Nanobody design against an archaeal HicB-like antitoxin

The site on this archaeal HicB-like antitoxin poses a mixed chemical problem. Its helices and strands carry hydrophobic side chains alongside glutamates and small polar residues, and any polar group that a binder covers gives up its contact with water.

Target sequence, possibly a single domain of the protein: MELQLTAVLRKEDVGGYSSVCPELEVASQGETVDEAIENLKEATELYLEGAKELGVLNEKLSEAGIEIKEGCVRKSPVLTTPIHAVMPA

Starting nanobody (VHH): QVQLQQSGGGLVQAGGSLRLSCAASGRTGVFNGMGWFRQAPGKEREFVGGIRYISRSTTYADSVRGRFTISRDDAKATVYLQMNSLKPEDTAVYYCATIIGLSWDAYGLLGTIWGQGTQVTVSS

This is the structural model for those sequences.
Amino acid sequence: MELQLTAVLRKEDVGGYSSVCPELEVASQGETVDEAIENLKEATELYLEGAKELGVLNEKLSEAGIEIKEGCVRKSPVLTTPIHAVMPA
Amino acid sequence: QVQLQQSGGGLVQAGGSLRLSCAASGRTGVFNGMGWFRQAPGKEREFVGGIRYISRSTTYADSVRGRFTISRDDAKATVYLQMNSLKPEDTAVYYCATIIGLSWDAYGLLGTIWGQGTQVTVSS
């Protein structure tokens, strides 16, 4: 069973990229975009394995808006959009 | 597949200094940082400080801020905890840990790999 999740990347000033899965609050990094994505996938899999071993997997998925029923994944939509915020004076 | 080997520690007089090391081996690029934790006898494990690898930002618990410094040697995949101005209340077993979460709380520590621990004893 595959779980579709979101990766958000940021290029860092010191070089390389940080990557985050906002649904599970997992983070990784890499020197290239592709590496940061691949590392995030592996970090996410480690997270899910750890949660299963501790018996909290369903709790963590539910908190992320993810439900698994009869082998089917139902996930609340994740939408992204820019916002405009005013800097303090 | 990833292992953490700690070194350093020992007995030191109050006011003294120690440097702890945590060397990572294996495929470490998966992790976004490394932290230091400590556990005194009869107490819960507590966060000491951590470093995020790519941003190099550091975070410290209030009890050690200004006295402890975390640094990393990327070539050796090693993170250091420089402990200065040590106090008897710093006596504990110190652990390093990898991190893949965004925070140092229980959720941020899922999937964490822990070092074996090293004793630090500060005599008065």

Numbering is sequential along each chain and follows no antibody scheme. All structures and effects on binding here are computed estimates, and none was measured. The starting nanobody had no reliable modelled position on the target. Each trial altered the best design so far and was compared with it.

Trial 1. The interaction made by the F31Y and I54A variant was predicted to gain strength over the starting design. The binder now settled into place, with Tyr31 in CDR1 grazing the target's Ser28, Gln29 and Leu46, and Ala54 in CDR2 resting against its Glu12 and Ser18. Neither substitution could be credited alone, and both were carried forward.

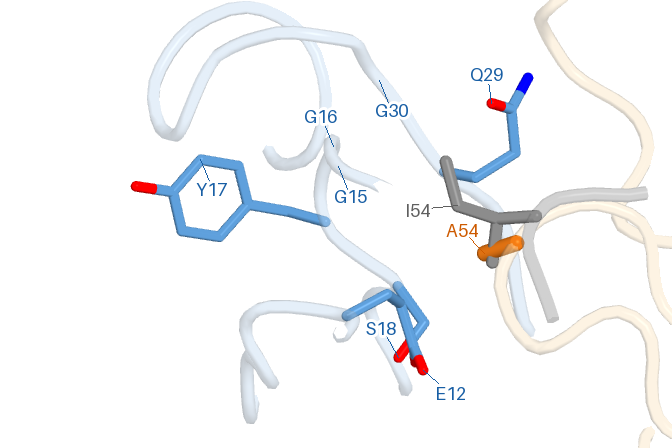
I54A near the target's Glu12, Ser18 and Gln29, with the old side chain gray, the new one orange and target residues blue. Dashes in these pictures mark polar contacts in a single prediction; only those that persist from model to model count as bonds in the text.

Trial 2. With I100K, the binder was predicted to grip the target far worse. Ile100 in CDR3 had made a backbone-to-backbone hydrogen bond with the target's Ala27 and nestled against its helical Ala43, Leu46 and Tyr47. With lysine, the model could no longer place the binder reliably, probably because burying a charge in this hydrophobic patch is costly.

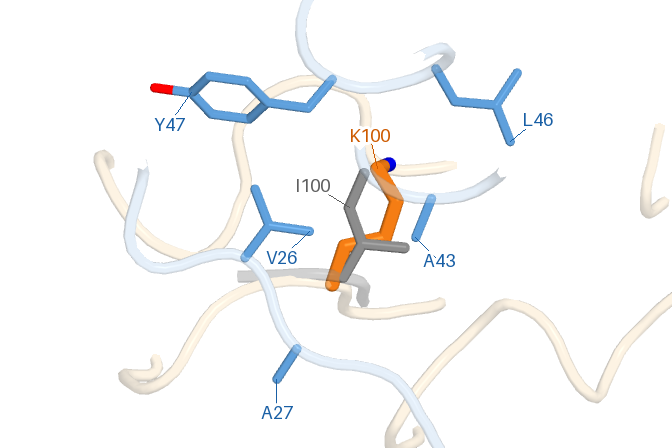
I100K with the target's Ala27, Ala43, Leu46 and Tyr47.

Trial 3. For the L102M variant, expected binding was on par with the best design so far. Leu102 in CDR3 lay against the target's Val20, Glu25 and Ala27, its backbone hydrogen-bonded to that of Glu25. Methionine, similarly nonpolar, kept everything but the Ala27 contact. Leucine stayed.

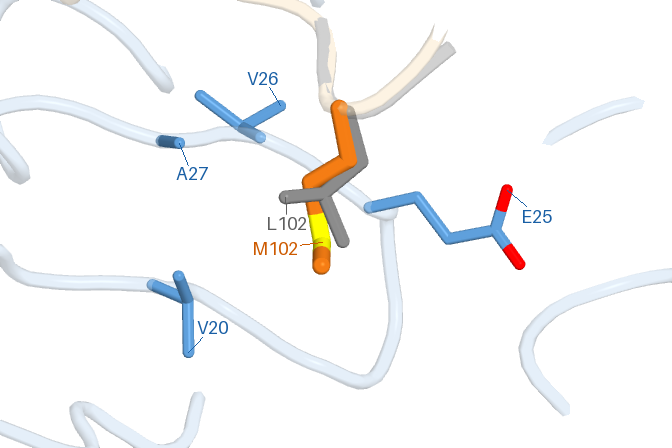
L102M with the target's Val20, Glu25 and Ala27.

Trial 4. The modelled interaction of the A54V variant lost strength against the best design so far. Alanine had fitted against the target's Glu12 and Ser18, whereas valine left the binding mode uncertain. Valine, like the original isoleucine, branches right next to the backbone, a shape that may fit poorly here.

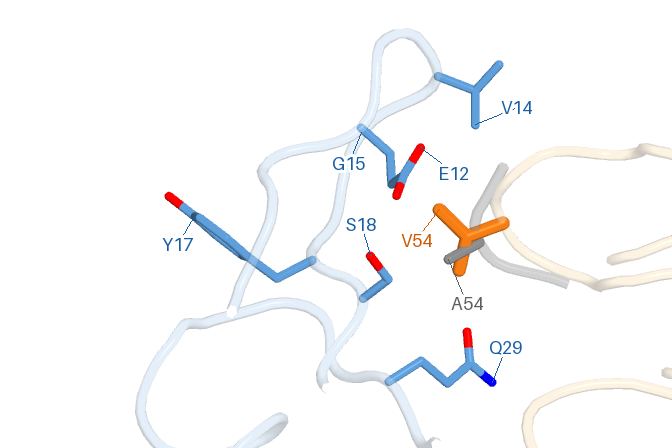
A54V with the target's Glu12, Ser18 and Gln29.

Trial 5. With V30N, the predicted grip was worse. Val30 in CDR1 had hydrogen-bonded through its backbone to the target's Ser28 and leaned on Glu42 and Ala43. Asparagine gave no dependable placement, perhaps because its polar amide was a poor replacement for valine's methyl groups against the helix.

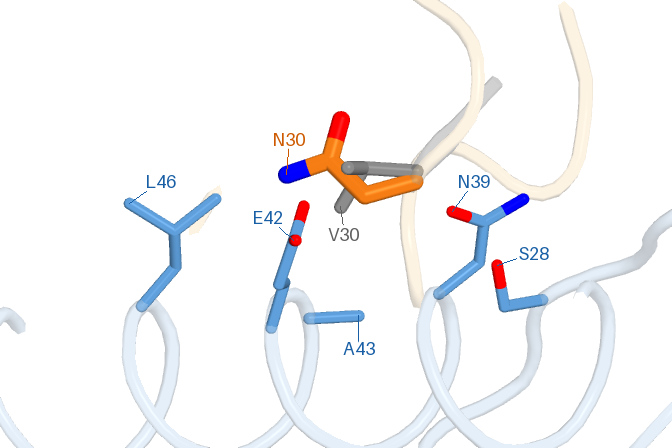
V30N with the target's Ser28, Glu42 and Ala43.

Trial 6. For the S55G variant, expected binding matched that of the best design so far. Ser55 in CDR2 only brushed the target's Glu12, and glycine brushed Glu12 and Val14. The binder's Arg56, Leu102 and Leu110 lost contact with the target's Val14, Ala27 and Lys60, respectively, at no evident cost. Serine was retained.

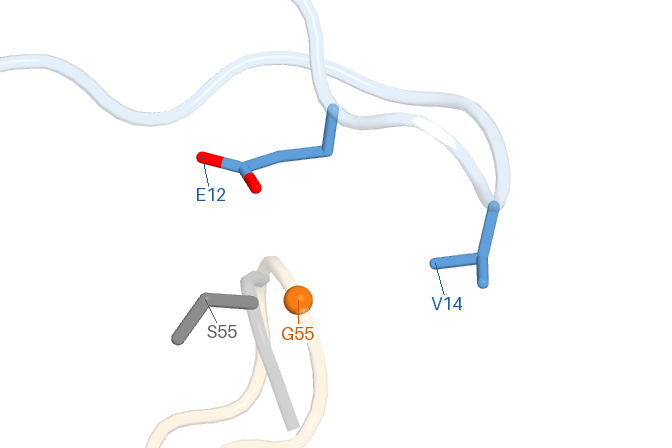
S55G with the target's Glu12 and Val14.

Trial 7. The interaction made by the G29F and S55A variant was predicted to lose much of its strength. The backbone of Gly29 in CDR1 had hydrogen-bonded to the target's Ser28, Gln29 and Asn39, but the variant found no settled position. Since Ser55 made so little contact, crowding by the phenyl ring was the likelier cause, though it was not tested alone.

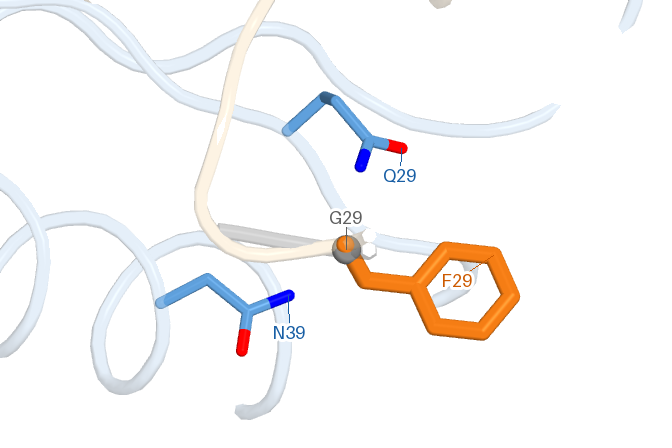
G29F with the target's Gln29 and Asn39.

Trial 8. With A54R, the modelled grip was about the same. Arginine gave up alanine's contact with the target's Ser18 but lay along Glu12, Gly16 and Gln29. It hydrogen-bonded to Gln29 and the backbones of Gly15 and Gly30, and formed a salt bridge with Glu31. The cost of desolvating and ordering a long, charged side chain may have offset these gains. Alanine stayed.

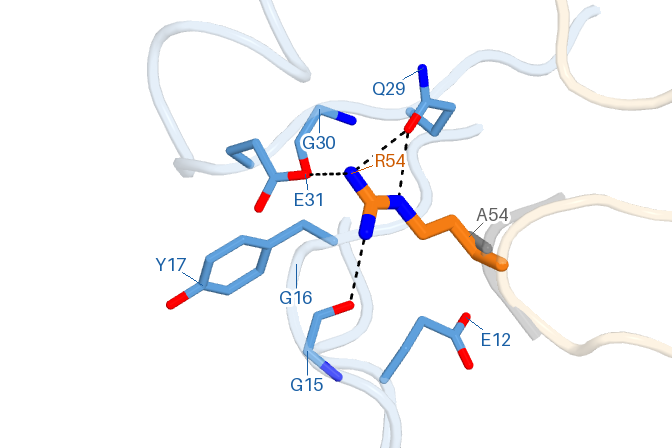
A54R with the target's Glu12, Gly15, Gln29, Gly30 and Glu31.

Trial 9. For the G101T variant, binding was expected to be stronger than for the best design so far. Gly101 in CDR3 had only skimmed the target's Glu25, while threonine reached the ring of Tyr47. It probably helped by covering more of the hydrophobic patch or by stiffening the loop. G101T was carried forward.

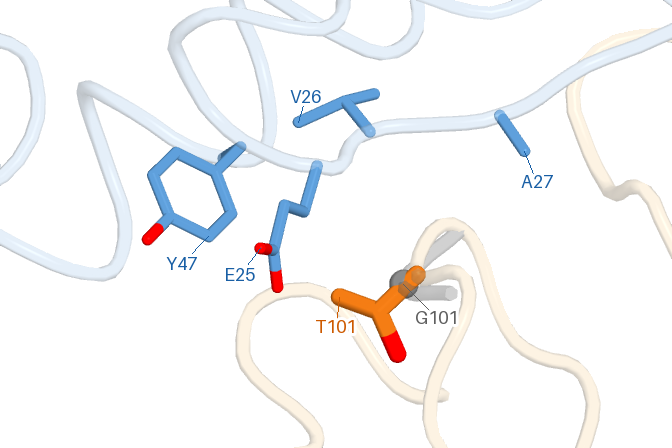
G101T with the target's Glu25 and Tyr47.

Trial 10. The computed interaction of the L102F variant lost a great deal of strength. Phenylalanine still met the target's Val20, Glu25 and Ala27, but the backbone hydrogen bond with Glu25 was gone, as was the bond from the binder's Asn32 to the Ala27 backbone. The bulky ring may have pushed CDR3 away from the strand.

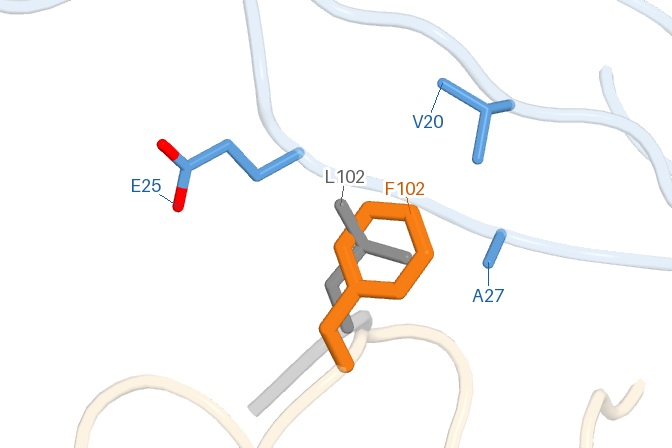
L102F with the target's Val20, Glu25 and Ala27.

Trial 11. With S55D, the binder was predicted to hold the target about as well as before. Aspartate put a negative charge near the target's Glu12, and the binder's Asn32 lost its Ala27 hydrogen bond and Ser28 contact. Water may have screened the repulsion at this peripheral position. The substitution was not kept.

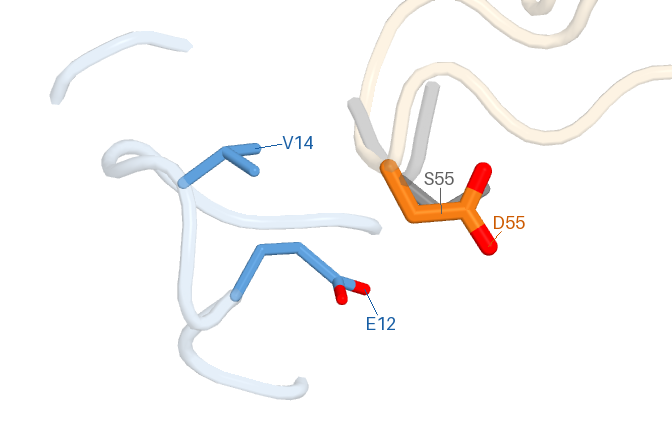
S55D with the target's Glu12 and Val14.

Trial 12. For the A54G variant, expected binding was level with the best design so far. Alanine's fit against the target's Glu12 and Ser18 gave way to faint contact with Glu12, Val14, Gly15 and Gln29. The binder's Tyr53 came to rest on Gln29, while its Asn32 again lost the Ala27 bond and Ser28 contact. Alanine's methyl group thus seemed dispensable, but it was retained.

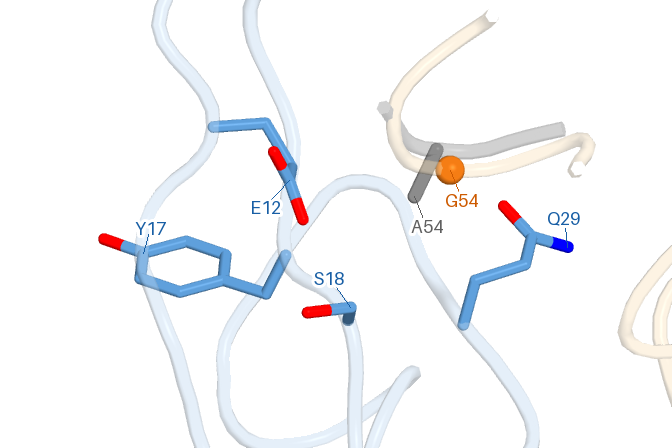
A54G with the target's Glu12, Ser18 and Gln29.

Trial 13. The interaction made by the G29I and I100F variant weakened in the prediction. Ile29 kept backbone hydrogen bonds to the target's Ser28 and Gln29 but now merely pressed against Asn39. Phe100 preserved isoleucine's Ala27 bond and its contacts with Ala43, Leu46 and Tyr47. The binder's Asn32 lost its bond to Ala27, and Leu102 its contact there. Added bulk at either position could have been responsible.

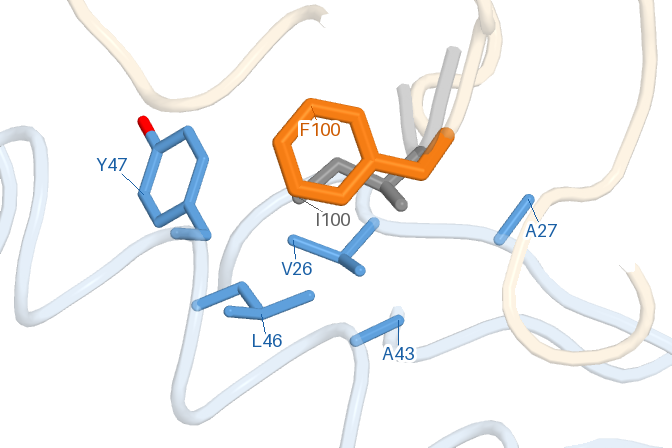
I100F with the target's Ala27, Ala43, Leu46 and Tyr47.

Trial 14. With V30H and L102N, the predicted grip was far worse. His30 kept valine's contacts, reached the target's Asn39 and Leu46, and hydrogen-bonded to Glu42. Asn102, however, hardly met Val20, Glu25 or Ala27 and lost the Glu25 backbone bond. The binder's Tyr53 and Ala54 gained contact with Gln29, while its Gly29 and Asn32 lost bonds to Ser28 and Ala27, respectively. The loss at position 102 echoed L102F, but His30 may have shared the blame.

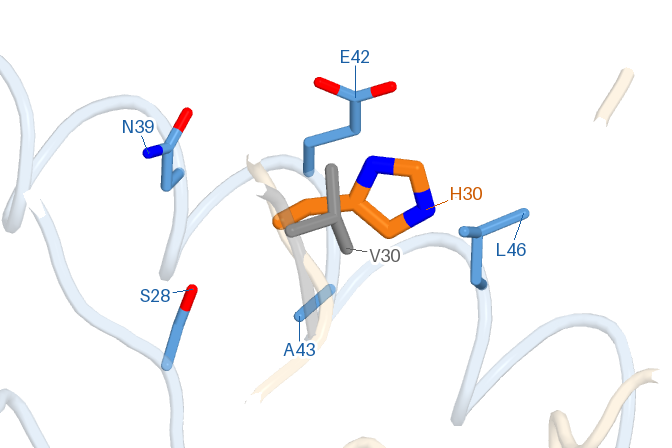
V30H with the target's Asn39, Glu42, Ala43 and Leu46.

Trial 15. For the N32I variant, expected binding was far weaker. Isoleucine in CDR1 still lay against the target's Ala27 and Ser28 but could not make asparagine's hydrogen bond to the Ala27 backbone, and the binder's Ala54 slipped off Ser18. S55D and A54G had lost the same bond harmlessly, so the trouble may have been a branched, nonpolar group covering polar backbone.

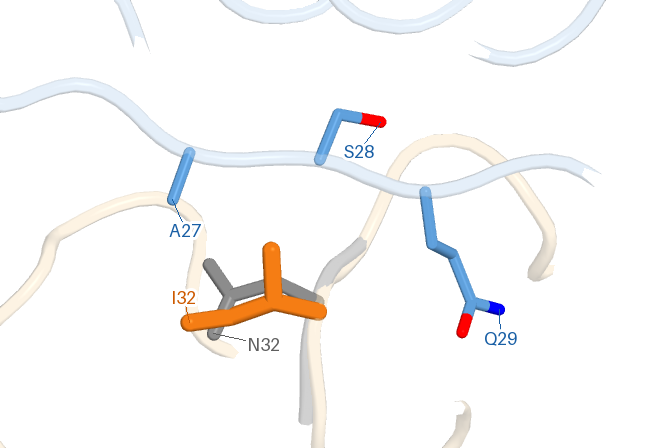
N32I with the target's Ala27 and Ser28.

Trial 16. The interaction made by the Y107P variant gained greatly in predicted strength. Tyr107 in CDR3 had no lasting target contact, and proline only grazed the target's Lys60. The binder's Tyr53 gained contact with Gln29, and its Ala54 left Glu12. These small shifts did not explain the gain, though proline may have held CDR3 in a suitable shape. Y107P was carried forward.

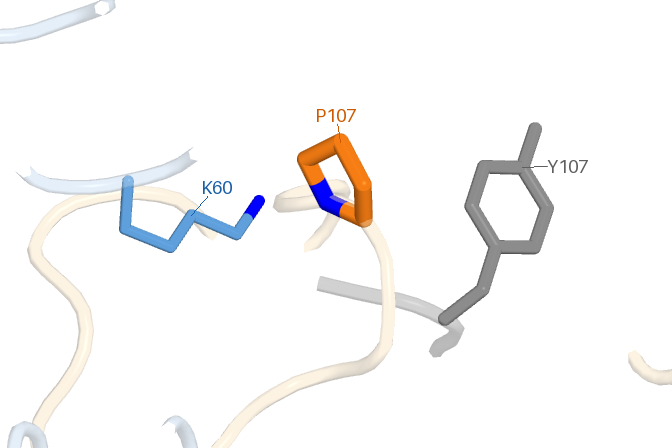
Y107P with the target's Lys60.

Trial 17. With L102A, the modelled grip was about the same. Alanine lost leucine's contact with the target's Val20 but still touched Glu25 and kept the backbone hydrogen bond to it. That bond survived in the tolerated variants here and vanished in the unfavorable ones, suggesting that it mattered more than side-chain coverage. Leucine stayed.

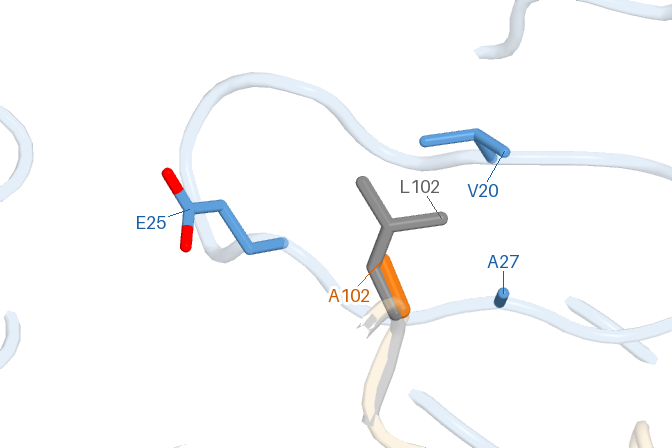
L102A with the target's Val20 and Glu25.

The best design overall came from trial 16 and carried F31Y, I54A, G101T and Y107P. It had a confidently modelled interface and was predicted to bind far better than the start.

Final sequence: QVQLQQSGGGLVQAGGSLRLSCAASGRTGVYNGMGWFRQAPGKEREFVGGIRYASRSTTYADSVRGRFTISRDDAKATVYLQMNSLKPEDTAVYYCATIITLSWDAPGLLGTIWGQGTQVTVSS

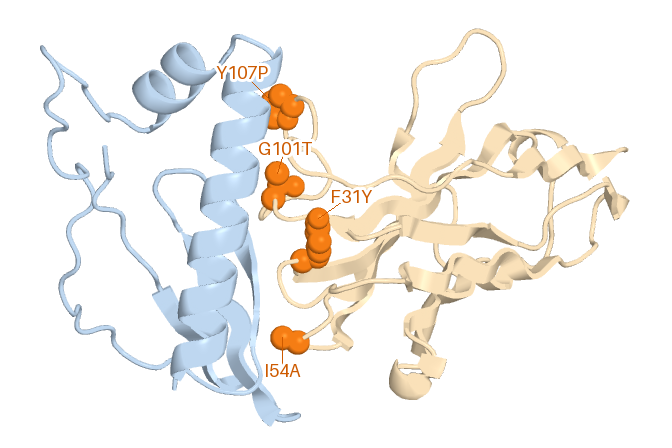
The final complex, with the target pale blue, the binder pale orange and side chains that differ from the start as orange spheres.

The predictions favor a binder that hydrogen-bonds along the target's strand from Glu25 to Gln29 while covering the neighboring helical surface. In CDR3, this means a hydrophobic Ile100 against the target's Ala43, Leu46 and Tyr47, with its backbone bonded to Ala27, and a small or medium nonpolar residue at 102 that preserves the Glu25 backbone bond. Threonine is favored at 101 and proline at 107. The binder's Leu110, never varied, covers the target's Tyr47, Ala51, Leu54 and Lys60.

In CDR1, the predictions favor Gly29 for its backbone bonds, compact Val30 against the helix and polar Asn32 beside the strand. The binder's Arg27, also never varied, hydrogen-bonds to the target's Asn39 and forms a salt bridge with Glu42. CDR2 is more permissive, with Tyr53 resting on the target's Gln29, position 54 accepting alanine, glycine or arginine, and position 55 accepting serine, glycine or aspartate.

The predictions argue against lysine at binder position 100, an aromatic ring at 102, asparagine at 30, isoleucine at 32 and branching next to the backbone at 54. Bulk at 29 and asparagine at 102 also look risky, although they were tried only alongside other substitutions.